Substitutions in a minibinder designed against a Corynebacterium single-stranded DNA-binding protein

The target was the single-stranded DNA-binding protein of Corynebacterium, a member of a family that coats exposed DNA during replication and repair. The site lay mainly on β-strands and their connecting loops, in two stretches of the target, Glu16 to Asn28 and Arg92 to Lys104, together with Trp58.

Target sequence: MIDVITLTGGLPRDAELRFTPQGAAVANFTIAASDGRYDQDQNEWVSTRNLYLDVTIWNEQGDKENPTPWAEMAAKLKKGDQVAVTGKLITRSWETKEGEKRSKVEFKAYRYYTLPAAPQQQPNQAQQSWDNAAQNGQTAASGAWSQPAQAGQDQTPPF

The starting binder was a 64-residue helical miniprotein that could not be placed on the target with confidence.

Starting sequence: SLFYNLYSGGLSAAFDRFLRLRRENPGLSFFEIFRKFAEENPDLFKSDEEYDLVSGFFQDYLEQ

The two are predicted to dock like this:
């Protein structure tokens, strides 16, 4: 069984919207995230590991009374936006025109939340907070995974 | 973008042609059918990236 997980990241470019021949809306975007460390010799922050993950999200379908138009909403995401995506990691496999076998891990999102813009100077703040909490006996279950942001800008309360 | 080139009114008709090829060739895999489809519709695929992208769209459409 493939687990449902939540990942956070920023968009390196604008999201894109398309429609199937049957009229179903789907959005595609990429999230980027990195881990980093301070290099004391060069007095600068450097990325040690990087993630670039392609995300697909569909509008809700079927007989739901008020389906959320996730794809149409996500299509408005712009370069630099920060999001949390909830869904599944899936391996897509295909063959090229020349018959070469290829595969890629993609993320099939069910929903997303917008987050405040991340500070430019501290990528992966949640990872650092988790490391500190583990050393002090705290666990990631206390919400360290979402430390840098509030969820749900596209789900703001009514005013 | 590449998506907007594929959205011009031909993509829904293209998928219908793909489905017909699939019915006519029940022993072929998805990718064998898609290659045959691409050979019959070369104007839909201007690059290898578009080929790979449209194959992904059609896989997603079938999983709906």
């Amino acid at each position: 069984m493939i687990d449902v997980i939540t990942l956070t990241g920023g968009l390196p470019r604008d999201a894109e919207l398309r429609f199937t021949p049957q009229g179903a809306a789907v959005a595609n975007f990429t999230i980027a995230a990195s881990d980093g460390r301070y290099d004391q010799d060069q007095n600068e922050w450097v990325s040690t590991r990087n993630l670039y993950l392609d995300v697909t999200i569909w509008n809700e379908q079927g007989d739901k009374e008020n389906p959320t138009p996730w794809a149409e909403m996500a299509a408005k995401l712009k370069k630099g936006d920060q999001v949390a995506v909830t869904g599944k990691l899936i391996t897509r496999s295909w063959e090229t025109k020349e018959g070469e076998k290829r595969s890629k891990v993609e993320f099939k999102a069910y929903r997303y939340y917008t987050l405040p813009a991340a500070p430019q100077q501290q990528p992966n703040q949640a990872q650092q907070s988790w490391d500190n909490a583990a050393q002090n006996g705290q666990t990631a279950a206390s919400g360290a995974w979402s430390q840098p942001a509030q969820a749900g800008q596209d789900q703001t309360p009514p005013f | 973008s590449l998506f907007y080139n594929l959205y011009s009114g031909g993509l829904s008709a293209a998928f219908d042609r793909f489905l017909r090829l699939r019915r006519e060739n029940p022993g072929l895999s998805f990718f064998e059918i898609f290659r045959k489809f691409a050979e019959e519709n070369p104007d839909l695929f201007k690059s290898d990236e578009e080929y790979d992208l449209v194959s992904g769209f059609f896989q997603d459409y079938l999983e709906q």

Nothing was assayed: all structures and effects on binding were predicted by a model. Substitutions always refer to the binder, and each round was built on the running best and compared with it.

Round 1. F3M/Y7H/R35P replaced two aromatic residues in helix 1 and an arginine in helix 3, none of which had assignable contacts. This form of the binder was predicted to grip the target less tightly, and the starting design remained the running best. The variant also lacked a reliable pose. Proline may have disrupted helix 3, but the three effects could not be separated.

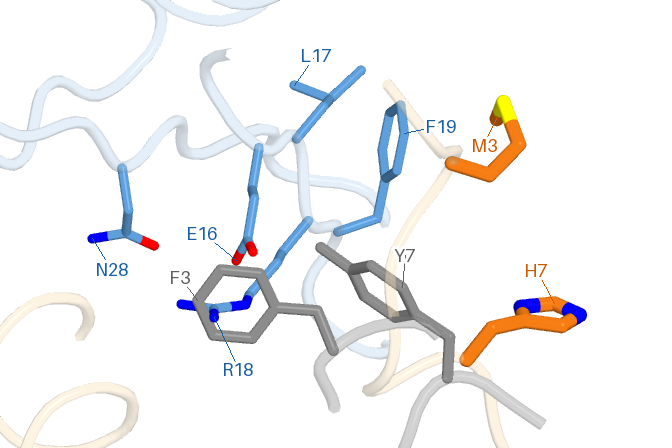
Y7H and F3M with target Glu16, Leu17, Arg18, Phe19 and Asn28; in close-ups, old side chains are gray, new ones orange and target residues blue. Dashes in these pictures mark polar contacts in a single prediction; the text counts only contacts that most of the models share.

Round 2. Y51P/F57E removed two aromatic rings from helix 4, neither with known target partners. The model indicated impaired binding, and the pair was dropped. The placement stayed uncertain. Proline lacks the amide hydrogen needed for helical hydrogen bonding, so damage to helix 4 could have masked any effect of Glu57.

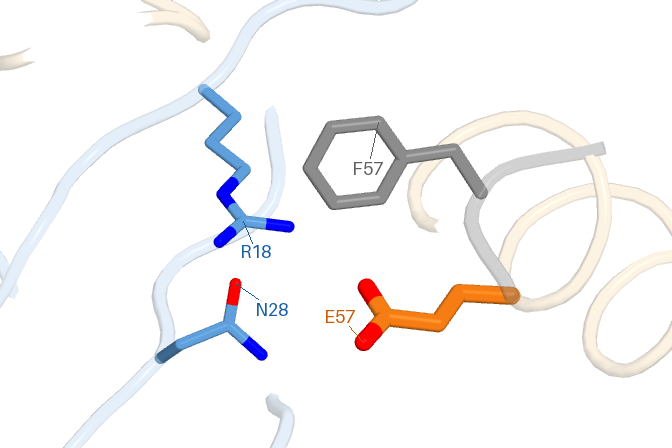
F57E with target Arg18 and Asn28.

Round 3. S55N exchanged a small helix 4 hydroxyl, again without defined contacts, for an amide. Per the model, it probably lowered affinity, and Ser55 was retained. No dependable pose emerged, so there were no contacts to explain the decline.

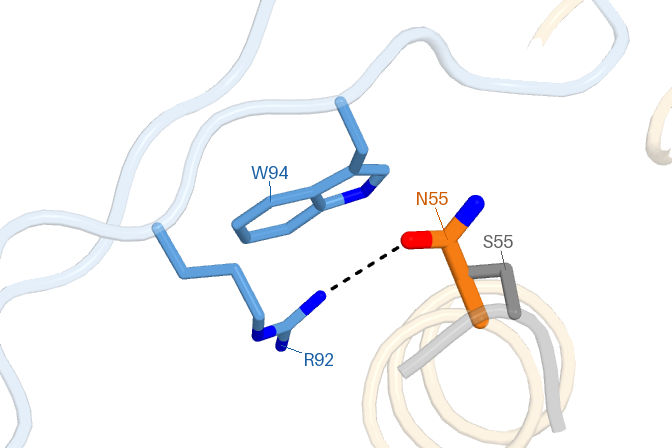
S55N with target Arg92 and Trp94.

Round 4. G56L added a hydrophobic side chain at a helix 4 glycine that had no established contacts. The computed affinity came out far ahead, and the variant became the running best. The binder now had a well-defined pose, in which Leu56 lay against target Arg92 and Trp94 and its backbone hydrogen-bonded to Arg92. Leucine probably supplied a nonpolar anchor against the indole ring and the arginine's aliphatic stem. It may also have steadied the helix, as it favors helical structure much more than glycine does.

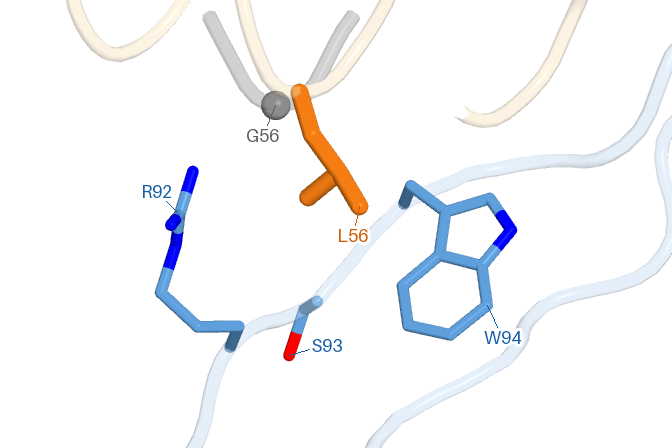
G56L with target Arg92, Ser93 and Trp94.

Round 5. Y4V/F31Y/L56V altered Tyr4, which had no persistent target contact, Phe31, which rested on target Trp94 and Glu95, and Leu56, which met target Arg92 and Trp94. Predicted binding was diminished, and none was kept. The complex lost its defined pose. The shorter, β-branched valine may have been a poor replacement for the leucine anchor, although the other substitutions could have contributed.

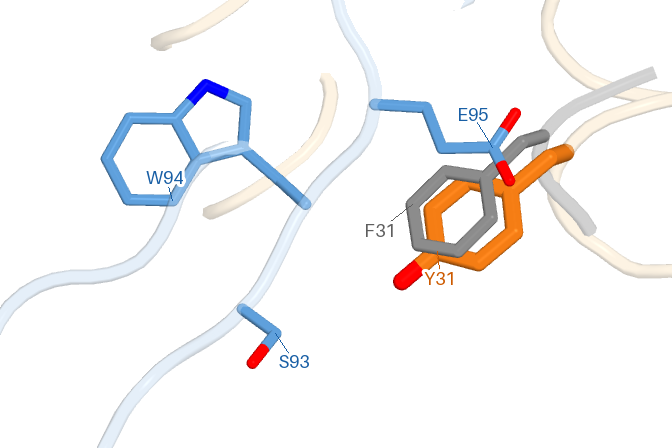
F31Y with target Ser93, Trp94 and Glu95.

Round 6. S12R/D52L replaced Ser12 in helix 2, which touched target Pro21, and Asp52 in helix 4, which lay against target Trp94 and hydrogen-bonded to it. With both in place, the target was predicted to be engaged far worse, and the running best stood. The variant could not be positioned reliably. Leucine's side chain cannot form the aspartate's hydrogen bond, and arginine may have fitted poorly beside Pro21; either could have been responsible.

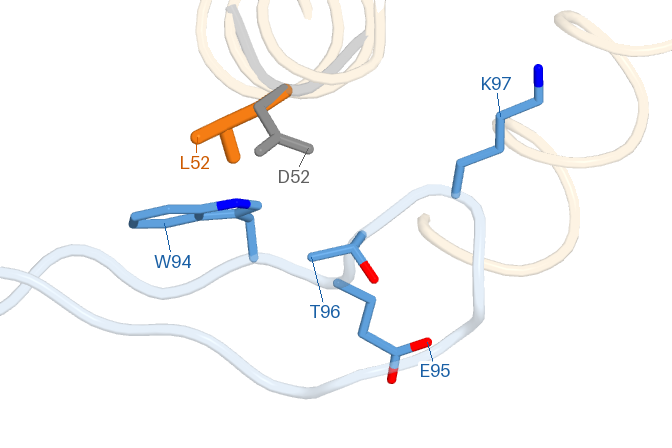
D52L with target Trp94, Glu95, Thr96 and Lys97, the variant overlaid on the earlier design's pose.

Round 7. S12H/F57E changed the serine next to target Pro21 and the helix 4 phenylalanine that leaned on target Arg18. This form was predicted to grip the target more tightly and became the running best. In a shifted pose, His12 contacted target Thr20 and Pro21 and hydrogen-bonded to the backbone of Phe19. Glu57 kept the contact with Arg18 and added a salt bridge. Each thus paired packing with a polar interaction, a likely source of the gain, though their shares were unresolved.

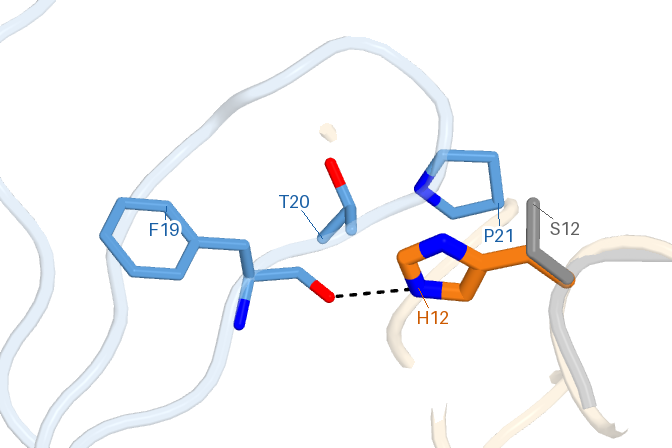
S12H with target Phe19, Thr20 and Pro21, the old binder overlaid on the new pose.

Round 8. H12I put an aliphatic side chain in place of the histidine that bonded to the backbone of target Phe19 and touched Thr20 and Pro21. The model reported impaired binding, so His12 stayed. Ile12 reached only Pro21, and a new hydrogen bond from binder Ser1 to target Glu16 did not compensate. The position appeared to need a polar group able to reach the target backbone.

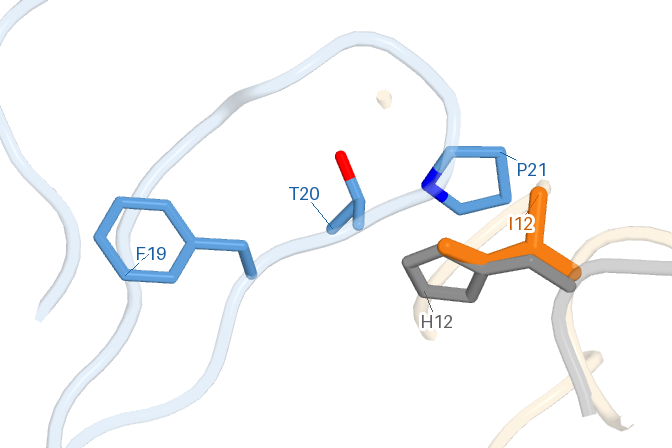
H12I with target Phe19, Thr20 and Pro21.

Round 9. Y61F removed the hydroxyl from a helix 4 ring that sat against target Thr20 and Pro21. According to the model, it probably lowered affinity, and it was not adopted. Phe61 touched the same two residues, so the contacts did not account for the difference.

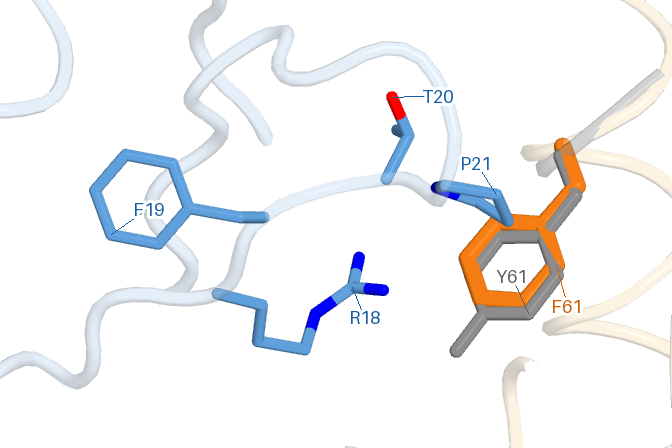
Y61F with target Arg18, Phe19, Thr20 and Pro21.

Round 10. E57F restored the original phenylalanine in place of the glutamate that packed and ion-paired with target Arg18. Its predicted affinity came out behind that of the running best, and Glu57 was retained. The ring still lay against Arg18, but the salt bridge was gone. This single reversion suggested that charge pairing had contributed to the gain in round 7.

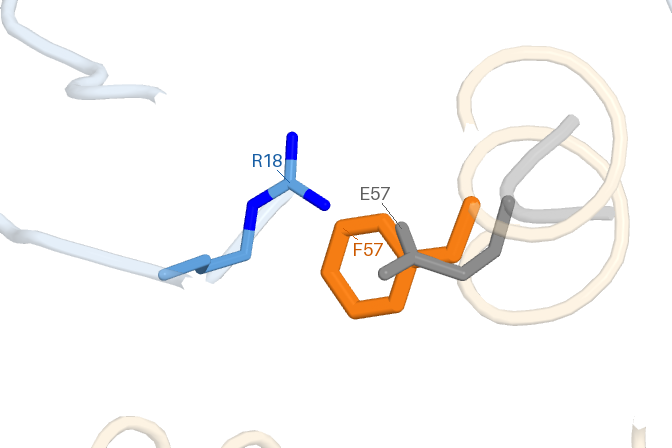
E57F with target Arg18.

Round 11. Y61Q exchanged the aromatic ring on target Thr20 and Pro21 for a flexible amide. Modelled binding was greatly diminished, and the variant was discarded. Gln61 hydrogen-bonded to Thr20 and contacted Thr20 and Gln22, but left Pro21. As the pose moved, binder His12 lost its Phe19 bond and Thr20 contact, and Glu57 no longer packed against Arg18. Binder Leu11 gained contact with Pro21 and Glu63 formed a salt bridge with target Lys108, to no net benefit. A ring at position 61 probably helped hold the neighboring interactions in register.

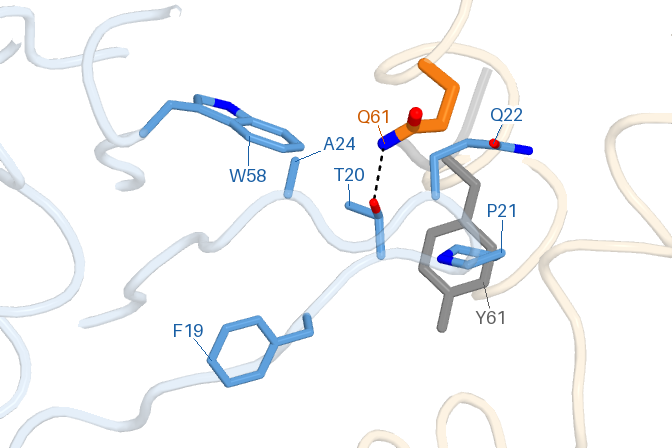
Y61Q with target Phe19, Thr20, Pro21, Gln22, Ala24 and Trp58.

Round 12. D52S shortened and neutralized the aspartate that touched and hydrogen-bonded to target Trp94. The target was expected to be engaged worse than by the running best, and Asp52 stayed. Ser52 preserved the packing but not the hydrogen bond. A carboxylate is well suited to accept a bond from the indole NH, and the loss of that bond plausibly explained the result.

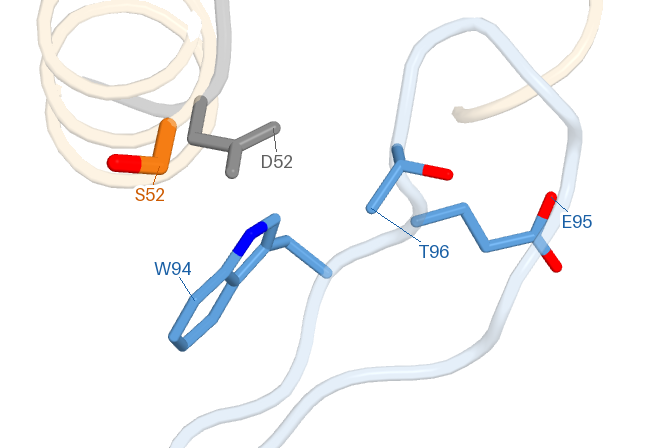
D52S with target Trp94, Glu95 and Thr96.

Round 13. F31N/F34L/R35K changed three helix 3 residues: Phe31 rested on target Trp94 and Glu95, Phe34 made no lasting target contact, and Arg35 only grazed Lys97. This form was computed to grip the target more tightly, and all three were carried forward. The pose shifted, with Asn31 touching only Glu95, Leu34 still making no stable contact and Lys35 still brushing Lys97. These contacts did not explain the gain. Smaller side chains may have let the helices settle differently, but no single substitution could be credited.

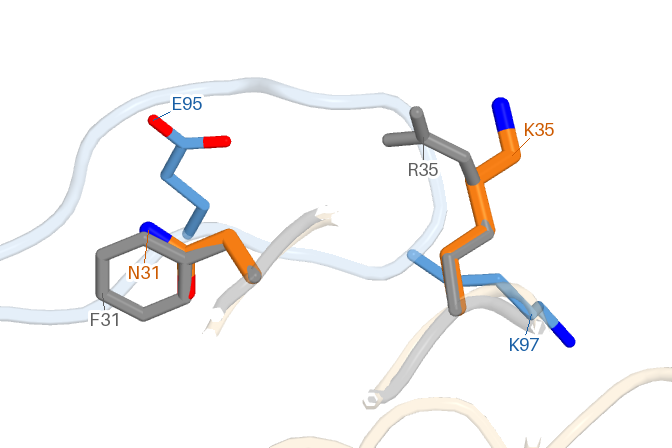
F31N and R35K with target Glu95 and Lys97, the old binder overlaid on the new pose.

Round 14. Y61F was tested on the new running best, in which Tyr61 still met target Thr20 and Pro21. The model returned improved binding, and Phe61 was adopted. The ring kept both partners, while the pose adjusted and binder Phe3 gained contact with target Asn28. The benefit may have come from this repositioning. The contrast with round 9 suggested that the effect of the hydroxyl depended on the rest of the binder, here its altered helix 3.

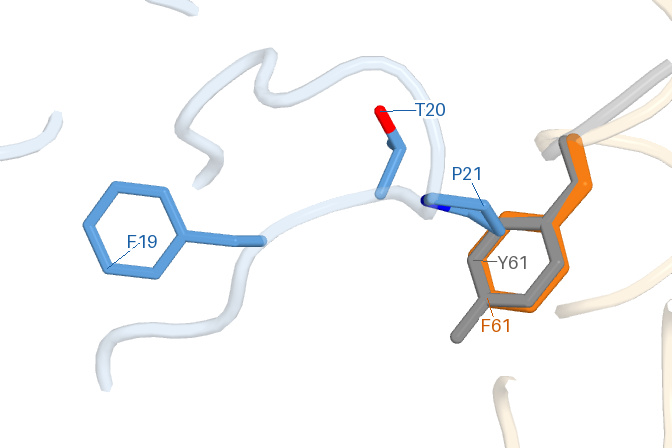
Y61F with target Phe19, Thr20 and Pro21.

Round 15. F3E/Y7N placed polar residues at two helix 1 positions, where Phe3 contacted target Glu16, Arg18 and Asn28, and Tyr7 contacted Arg18. Per the model, the pair probably lowered affinity sharply, and it was rejected. Neither new residue held a target contact, and binder Ser1 lost its bond to Glu16; Gln64 gained a contact with target Ala24. The rings had probably provided broad surfaces for Arg18 to lie against. Glu3 formed no salt bridge in their place and may have been repelled by Glu16.

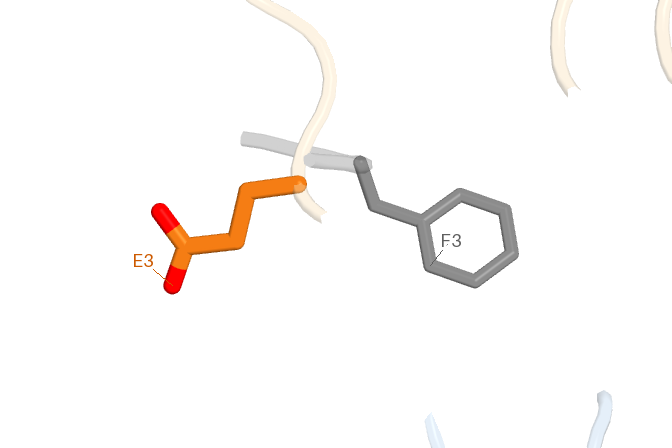
F3E, the old binder overlaid on the new pose, with no target residue near enough to be drawn.

Round 16. L56I/F61Y altered the leucine that packed on target Arg92 and Trp94 and bonded to Arg92 through its backbone, along with the ring on Thr20 and Pro21. The predicted affinity came out far behind, leaving the running best unchanged. Both residues kept their packing partners, but the backbone bond was lost. Binder Gln59 gained a hydrogen bond to Arg92, whereas Ser1 released Glu16 and Phe3 left Arg18 and Asn28. Restoring Tyr61 reversed round 14 and probably explained part of the decline; β-branching at position 56 may have added to it.

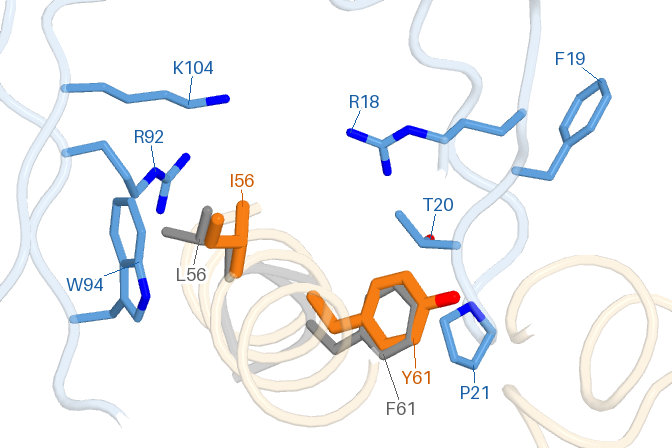
F61Y and L56I with target Arg18, Phe19, Thr20, Pro21, Arg92, Trp94 and Lys104.

Round 17. S1G/F30Y/Y51F changed Ser1, which hydrogen-bonded to target Glu16, Phe30, which had no regular target contact, and Tyr51, which lay against Thr96 and Lys97. Computed binding was strongly diminished, and none was retained. Gly1 and Tyr30 made no stable contacts, while Phe51 kept the tyrosine's partners. In the shifted pose, binder Phe3 lost target Asn28 and Tyr7 lost Arg18, although Gln59 bonded to Arg92 and Gln64 reached Ala24. Loosening of helix 1 was a plausible cause, but could not be assigned to S1G alone.

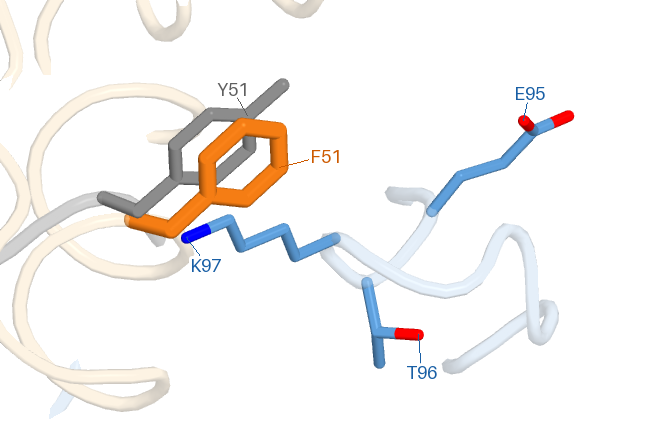
Y51F with target Glu95, Thr96 and Lys97.

Round 18. Q64H replaced the C-terminal glutamine, which touched target Thr20, Gln22 and Trp58. With histidine in place, the target was predicted to be engaged worse, and Gln64 was kept. His64 retained Trp58 and bonded through its backbone to Thr20, but no longer packed against Thr20 or Gln22. The pose moved: binder Tyr4 reached target Phe159, while Ser1 lost Glu16 and Phe3 lost Arg18 and Asn28. The losses along helix 1 probably outweighed the new contacts.

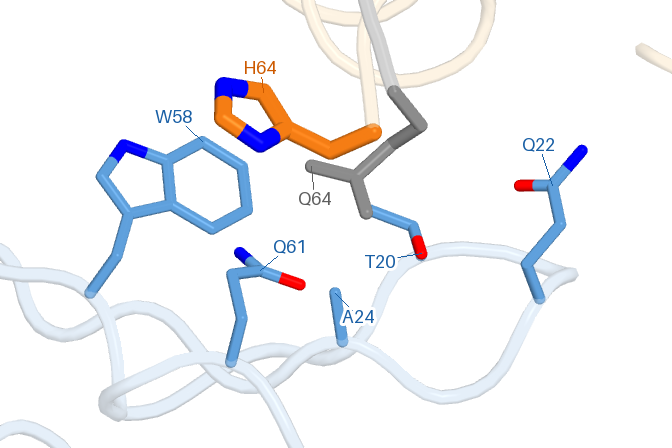
Q64H with target Thr20, Gln22, Ala24, Trp58 and Gln61.

The best design overall was that of round 14, carrying S12H/F31N/F34L/R35K/G56L/F57E/Y61F. It had a confidently modelled interface and was predicted to bind far better than the starting design.

Final sequence: SLFYNLYSGGLHAAFDRFLRLRRENPGLSFNEILKKFAEENPDLFKSDEEYDLVSLEFQDFLEQ

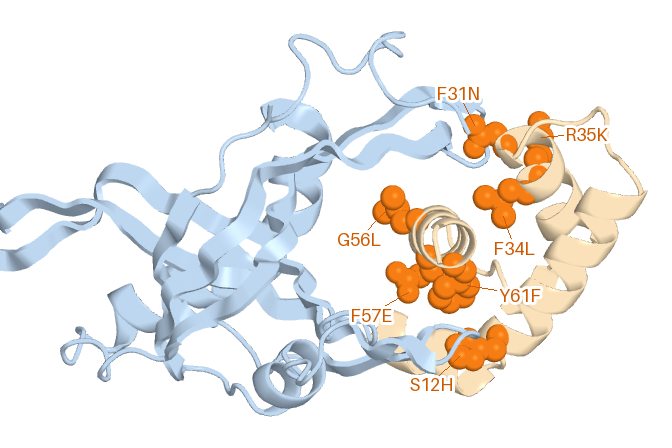
The whole final complex, with the target pale blue, the binder pale orange and side chains that differ from the start as orange spheres.

The predictions favored a binder whose helix 4 spanned both stretches of the site. Against target Arg92 and Trp94, they favored leucine at position 56, supported by a hydrogen-bonding aspartate at 52. Target Arg18 was best served by glutamate at 57 and aromatic rings at 3 and 7, with binder Ser1 bonding to nearby Glu16. Around target Phe19 to Pro21, the preference was for histidine at 12 and an aromatic ring at 61, phenylalanine once helix 3 had been altered. Glutamine was preferred to histidine at 64, beside target Trp58. Binder Asp60 also formed salt bridges with Arg18 and Arg92, and Asp48 with Lys97, though close to the like-charged Glu98; neither aspartate was varied.

The predictions disfavored losing the polar interactions at positions 12, 52 and 57 or the ring at 61. Helical prolines, β-branched residues at 56 and polar replacements at 3 and 7 also fared poorly, but were tested only in combination. New contacts elsewhere did not rescue variants in which helix 1 lost its hold on target Glu16, Arg18 and Asn28.